The target is 3-dehydroquinate dehydratase from Verrucomicrobiota, or possibly one domain of it: MERTAEPRWGGEENGSQGPWIVGTITTARGLSFLKTTASPADLVEVRLDALLEDAVPVREVSACLAERTRPALLTLRIPDEGGRRQWAKEEREGLLEELFPVIDALDLEYRSLSQLQEWWERARLERKWRIASVHWLEGSPGRDRILECCSLLERAEPDWAKIALRLRDPEDLRALARILLDHRSQAWALMGLGPRAALSRIVLSALGSELVYGYLDEPGAAGQPSADELVDALCRVGLLAASDRRMMRAPRP

The starting design is a 66-residue minibinder: MKKKERAKKLAMVYLEIDDEDLLAEVMKISDEVYDKYPDSDNEEAQEDREKAYEKIIKLVEKYKKQ

Backbone model:
Amino acid sequence: MERTAEPRWGGEENGSQGPWIVGTITTARGLSFLKTTASPADLVEVRLDALLEDAVPVREVSACLAERTRPALLTLRIPDEGGRRQWAKEEREGLLEELFPVIDALDLEYRSLSQLQEWWERARLERKWRIASVHWLEGSPGRDRILECCSLLERAEPDWAKIALRLRDPEDLRALARILLDHRSQAWALMGLGPRAALSRIVLSALGSELVYGYLDEPGAAGQPSADELVDALCRVGLLAASDRRMMRAPRP
Amino acid sequence: MKKKERAKKLAMVYLEIDDEDLLAEVMKISDEVYDKYPDSDNEEAQEDREKAYEKIIKLVEKYKKQ
Repeated sequence: MERTAEPRWGGEENGSQGPWIVGTITTARGLSFLKTTASPADLVEVRLDALLEDAVPVREVSACLAERTRPALLTLRIPDEGGRRQWAKEEREGLLEELFPVIDALDLEYRSLSQLQEWWERARLERKWRIASVHWLEGSPGRDRILECCSLLERAEPDWAKIALRLRDPEDLRALARILLDHRSQAWALMGLGPRAALSRIVLSALGSELVYGYLDEPGAAGQPSADELVDALCRVGLLAASDRRMMRAPRP
Repeated sequence: MKKKERAKKLAMVYLEIDDEDLLAEVMKISDEVYDKYPDSDNEEAQEDREKAYEKIIKLVEKYKKQ
């Protein structure tokens, strides 16, 4: 069934829900953010590629996830899209099997969906949030490729379709903004990389992008602001109120 | 104008700006008003934010006519 129009900012007028803040962790010390009660993040993104490359044992990650007081998003980023770990054959499959019981959301790159379709479908059946993603770290791939990827992301039927794009000129941000106008039946998480990364998050959030990514421990991507900086900036412009630190929404069917 | 509506309109303005010096000037006007009223929703804060928005629009329009 096609989604109704405009999964907009928090819905109701008095509800004034802003975007959800996704707080990214990439280090061992970052794991403590899974258990804190005072956090800017609505979701904590565990960049497992970064943690494993820093020799954090999977059992330690699993134990922290099991004790989480915040919803957790698992990401096993591939190297071609900014991941820090060269995955061995079937390594991601084994990690997904082990960690699935202790996560609330899953990010898979669109190009990983055929290989990992079992877990994509399992996430849907178990009502975990699903993010289908693509990352262009060096600049725009061109209009036709962006449109093709938007269609491919939408066909995966995720809860959010994510695009991170290195911004090299003003038209790159406009291209992301146009997605929000043209593909209104899909919920999006759109963001820029590079010097205008912070501005892009504010601009795109104001226009309907639903997830805003910032780091909790250390920057994970070029120009990524901290989650605290994002909350401050969004509050200043009126996209969040201080009282809008709220419980997470249920996943969409 | 509600805060969310003003933020959306300001975002549309940012998208129109190609010139880095103009963008910096627009951002300065916006930041100064929000720094003055970081947590205030009172009527004075809303009036000054609306005035800042109008000032930004005039500035962008003036630049486009050059």

The target site has a nonpolar patch, formed by L173, A177, L199, V203 and L207, along with the arginines R174, R196 and R236. The binder's first helix covers the patch with A11, M12, Y14 and L15, while its acidic D18, E20 and D35 pair with the arginines. All structures and binding effects here are computed rather than measured, so they may be mistaken.

What happens if the binder takes R to Y at position 6 and D to E at position 41? The pair is predicted to strengthen binding. In the first helix, R6 has no lasting contact, whereas Y6 grazes target V237; loop position 41 engages nothing either way. Elsewhere, binder I17 gains a backbone hydrogen bond to target R196, binder D31 forms a salt bridge with target R236, and binder Y34 trades target V237 for C235. Neither substitution can be credited alone, and this mutant becomes the parent, the design on which further changes are made.

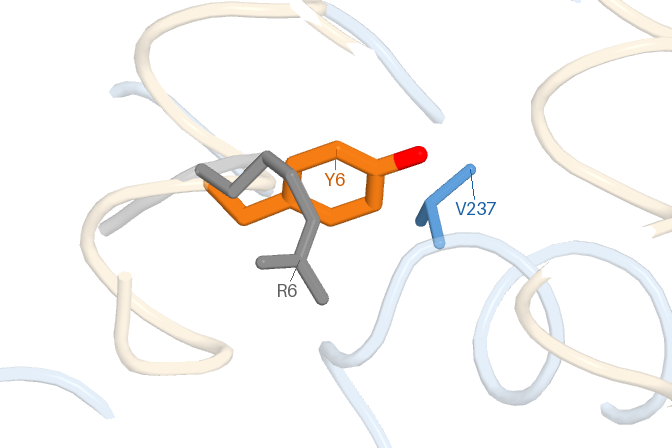
R to Y at position 6 beside target V237, with the old side chain gray, the new one orange and the target blue. These views use one predicted model apiece and draw its polar contacts as dashes; the description keeps to bonds found in a majority of the models.

How does M to F at position 12 fare? Predicted binding stays about the same, so the parent stands. Methionine only brushes target L207, while the phenyl ring rests against both L181 and L207. The added nonpolar contact brings no clear benefit here.

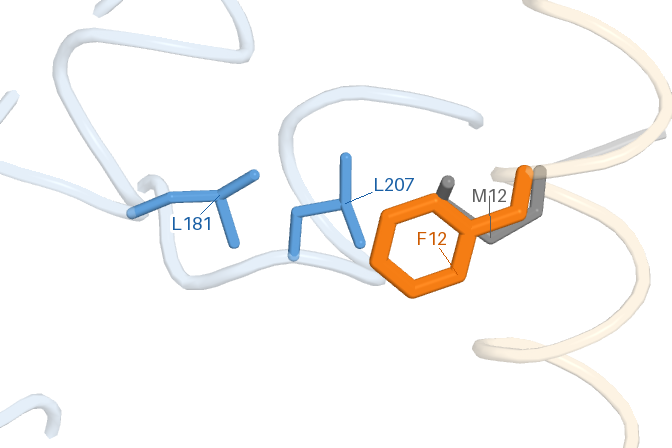
M to F at position 12, with target L181 and L207.

What about S to I at position 30, in the second helix? This mutant scores below the parent and is dropped. Serine lightly touches target R236, and isoleucine skims V237 as well. Binder A7 and Y14 pick up contacts, including a hydrogen bond from Y14 to target R196, but binder I17 loses its backbone bond to that arginine. The trade may be unfavorable, though the contacts leave the cause open.

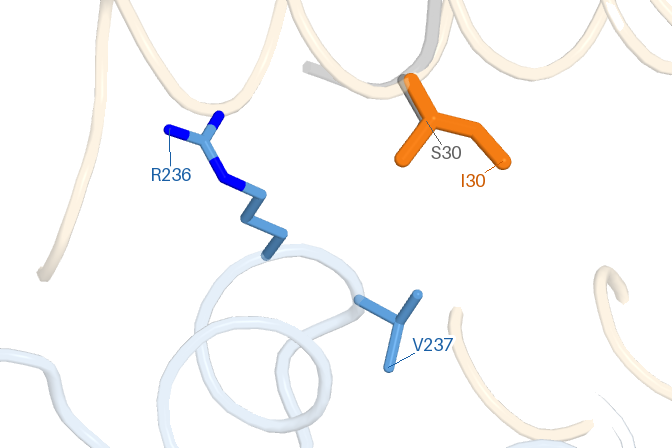
S to I at position 30, with target R236 and V237.

Does E to K at position 47 make a difference? Expected affinity is essentially unchanged, and the parent stays. Neither side chain holds a target contact from this third-helix position, which may be why the charge reversal is tolerated.

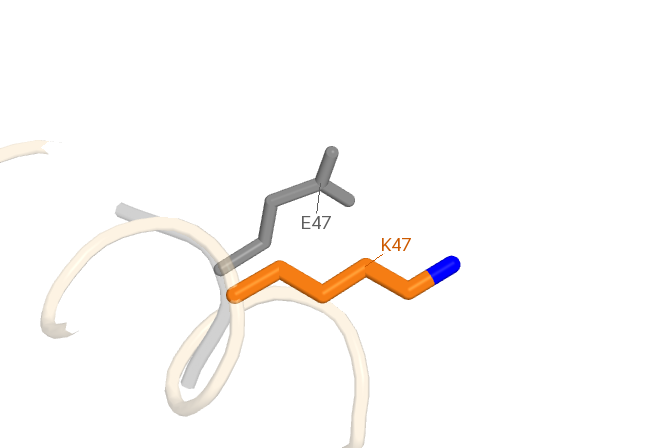
E to K at position 47, with no target residue near enough to draw.

What does L to D at position 15 do? It is predicted to weaken binding greatly and is discarded. Leucine nestles among target L173, R174, A177 and V203, with a backbone hydrogen bond to R174, whereas the mutant cannot be placed reliably on the target. Aspartate is shorter and charged, and burying it in this largely nonpolar spot is probably costly, even beside an arginine.

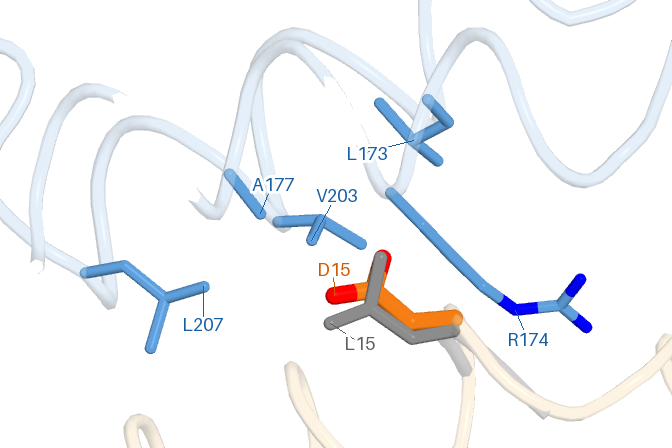
L to D at position 15, overlaid on the parent's pose, with target L173, R174, A177, V203 and L207.

And E to Q at position 16, next door? This substitution is expected to enhance affinity, and the mutant becomes the parent. Both side chains only just reach target R174, so the local contact does not explain the gain. Farther off, binder K3 gains a hydrogen bond to the backbone of target R236 and contact with V237, and binder K8 meets target A206. Binder Y34 lets go of target C235, and binder D39 of target A241 and A242.

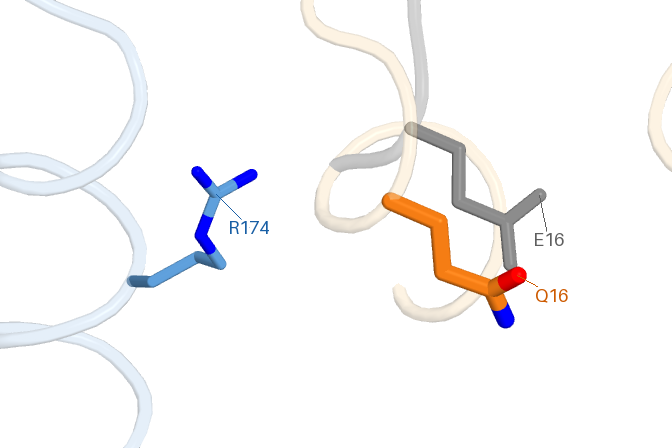
E to Q at position 16, with target R174.

What comes of combining M to F at position 12, M to K at position 27, S to I at position 30 and E to K at position 47? Together they are predicted to boost binding, and all four are carried forward. F12 lies against target L207 as methionine does, and positions 27 and 47 stay out of contact. I30 presses on target R236 and V237, where this parent's serine has no stable contact. Binder L10 also reaches V237, binder D18 pairs with target R196 and binder Y34 regains target C235, while the recent gains of binder K3 and K8 vanish. Three of these substitutions are neutral or harmful alone in the previous parent, so context may matter, although K27 is never tested separately.

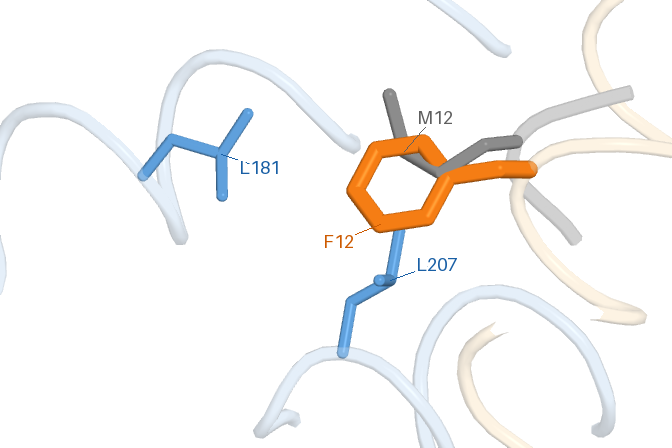
M to F at position 12, with target L181 and L207.

How does the design respond to K to E at position 4? It scores about level with the parent, which is retained. Lysine, early in the first helix, brushes target Q17 and G238, and glutamate gives up those touches. They seem to contribute little.

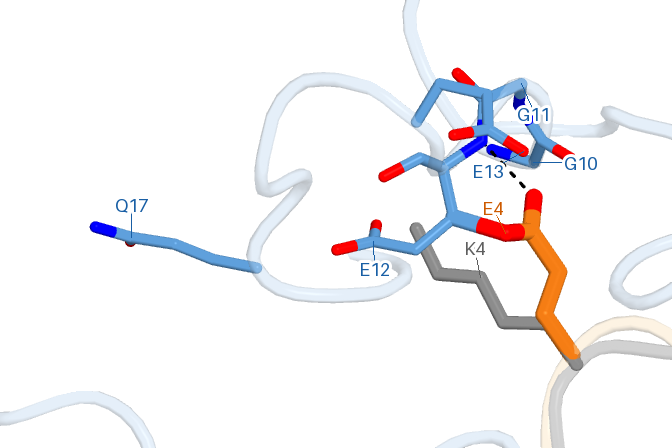
K to E at position 4, with target G10, G11, E12, E13 and Q17.

What if a mutant carries L to Y at position 15, D to V at position 18, D to Q at position 31 and Y to M at position 34? This set is expected to reduce affinity sharply and is not kept. In the parent, L15 fills the nonpolar patch, D18 and D31 form salt bridges with target R196 and R236, and Y34 leans on target C235 and R236. No trustworthy bound arrangement emerges for the mutant. Removing the acids and putting a bulky, hydroxyl-bearing ring into the patch could both hurt, but their effects cannot be separated.

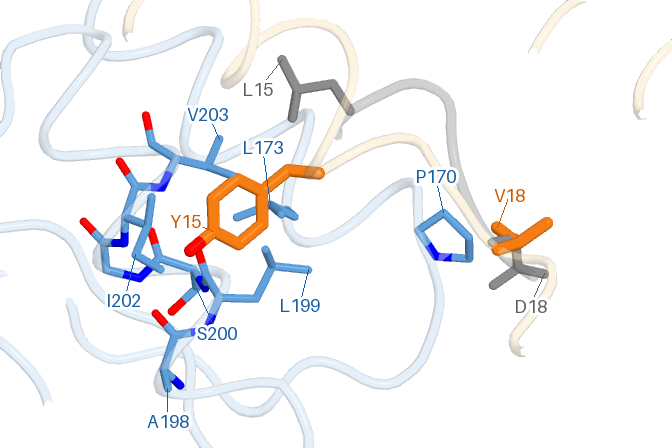
L to Y at position 15 and D to V at position 18, overlaid on the parent's pose, with target P170, L173 and A198 through V203.

Where does L to F at position 15 lead? It is predicted to diminish binding, so leucine stays. Phenylalanine keeps leucine's contacts and adds target L207, but binder D18 loses its contact with target P170 and its salt bridge to R196. The larger ring may displace the neighboring loop. Taken with the aspartate and tyrosine mutants, this suggests that both size and nonpolar character matter here.

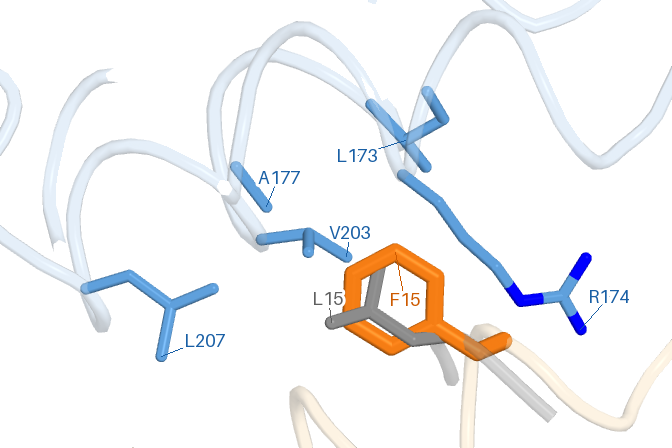
L to F at position 15, with target L173, R174, A177, V203 and L207.

What follows from Y to R at position 6 with D to E at position 48? The mutant scores far below the parent and is set aside. Tyrosine's light touches on target R236 and V237 disappear, while position 48, in the third helix, has no contact before or after. The binder shifts on the target, separating its L10 from target V237 and breaking the bonds between its D18 and target R196. Both mutants that alter position 6 hint that tyrosine helps seat the binder, though each includes a second substitution.

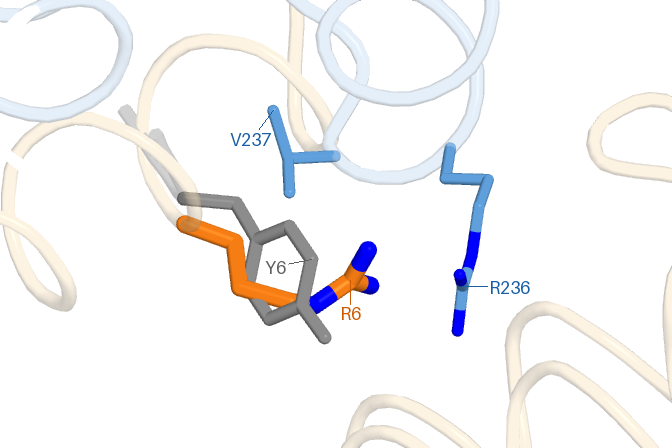
Y to R at position 6, with target R236 and V237.

How about F to L at position 12, Y to F at position 14, I to L at position 30 and D to G at position 31? These are predicted to weaken binding substantially, and none is adopted. L12 still meets target L207, and F14 still covers target L199 and V203. However, L30 loses isoleucine's hold on target R236 and V237, and glycine cannot make the salt bridge to R236. Binder L10 leaves V237, and binder D18 switches from target R196 to R174. The second-helix losses are a plausible cause, especially as glycine tends to destabilize helices, but no substitution is isolated.

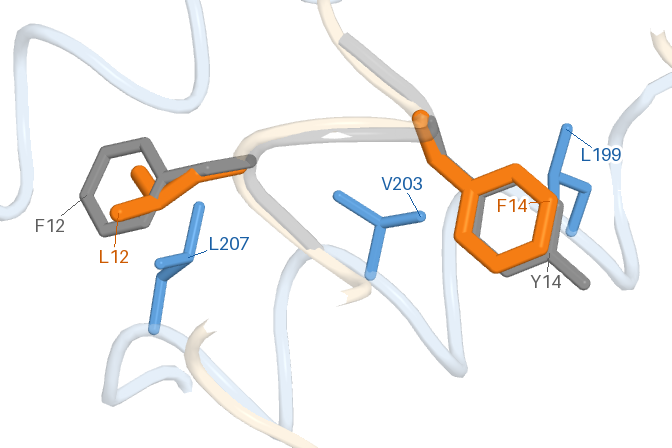
Y to F at position 14 and F to L at position 12, with target L199, V203 and L207.

What is the effect of Y to W at position 14 with D to E at position 18? Predicted affinity hardly moves, and the parent remains. Tryptophan keeps target L199 and V203 and extends to I202 and V237. Glutamate retains the contact with target P170 and the backbone bond to R196, but lacks the salt bridge. A gain and a loss may cancel, or both may be minor.

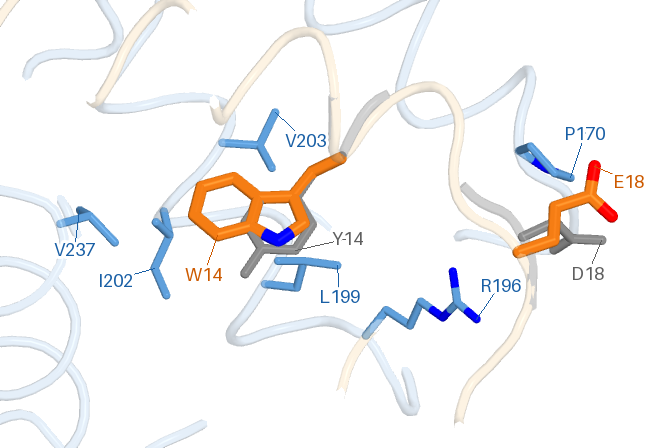
Y to W at position 14 and D to E at position 18, with target P170, R196, L199, I202, V203 and V237.

Does L to M at position 23 change anything? The mutant scores on a par with the parent and is not taken up. From the second helix, leucine rests on target L199, and methionine does the same while also reaching R196. Either nonpolar side chain appears adequate.

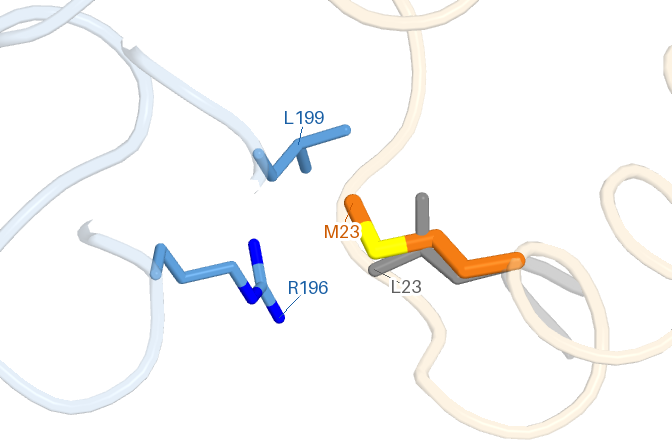
L to M at position 23, with target R196 and L199.

What of K to I at position 8 with Q to E at position 16? Binding is predicted to hold steady, leaving the parent in place. Before and after, position 8 skims target A206 and L207, and position 16 skims target R174. Glutamine's earlier advantage may depend on its background, or isoleucine may offset its loss; the contacts do not say which.

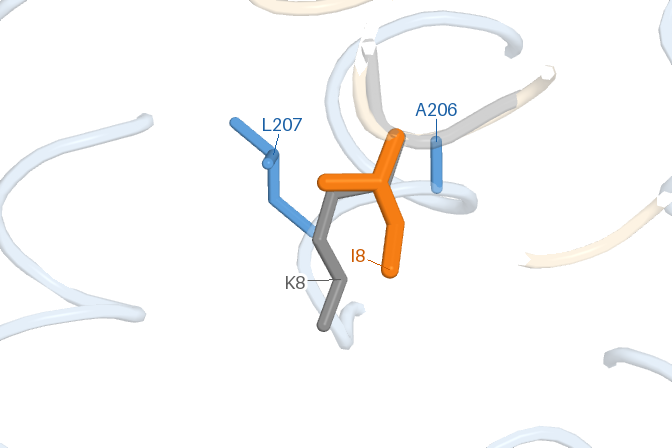
K to I at position 8, with target A206 and L207.

The best design overall carries Y6, F12, Q16, K27, I30, E41 and K47. It scores far above the starting design, and its interface is predicted with confidence. Its sequence is: MKKKEYAKKLAFVYLQIDDEDLLAEVKKIIDEVYDKYPDSENEEAQKDREKAYEKIIKLVEKYKKQ

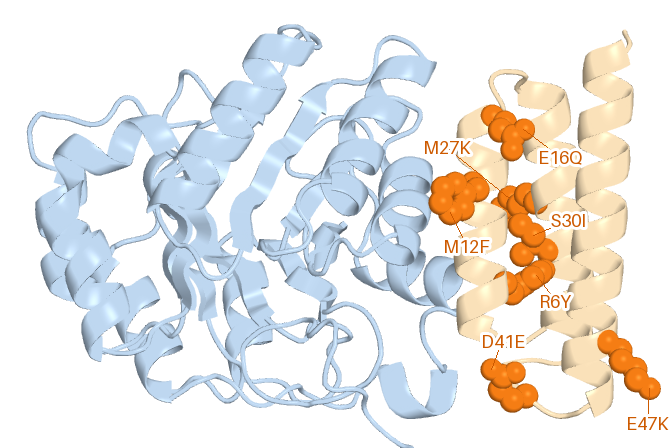
The final complex, with the target pale blue, the binder pale orange and the side chains that differ from the start as orange spheres.

The predictions favor a binder whose first helix lays nonpolar side chains across the target's patch: A11 against V203 and L207, an aromatic ring at position 14 over L199 and V203, and especially leucine at position 15, among L173, R174, A177 and V203. Leucine or methionine at binder position 23 also covers target L199. Around the patch, they favor acids facing the arginines, with binder D18 and E20 at target R196 and binder D31 and D35 at target R236. Binder Y6, L10, I30 and Y34 line the target stretch from C235 to V237, although the support for Y6 and I30 comes only from combined substitutions.

The predictions argue against aspartate or an aromatic ring at position 15, and against combinations that remove Y6 or the acid at position 31. Positions 4 and 47 tolerate a charge reversal. Extra contact alone, as at positions 12 and 23, is no assurance of stronger predicted binding.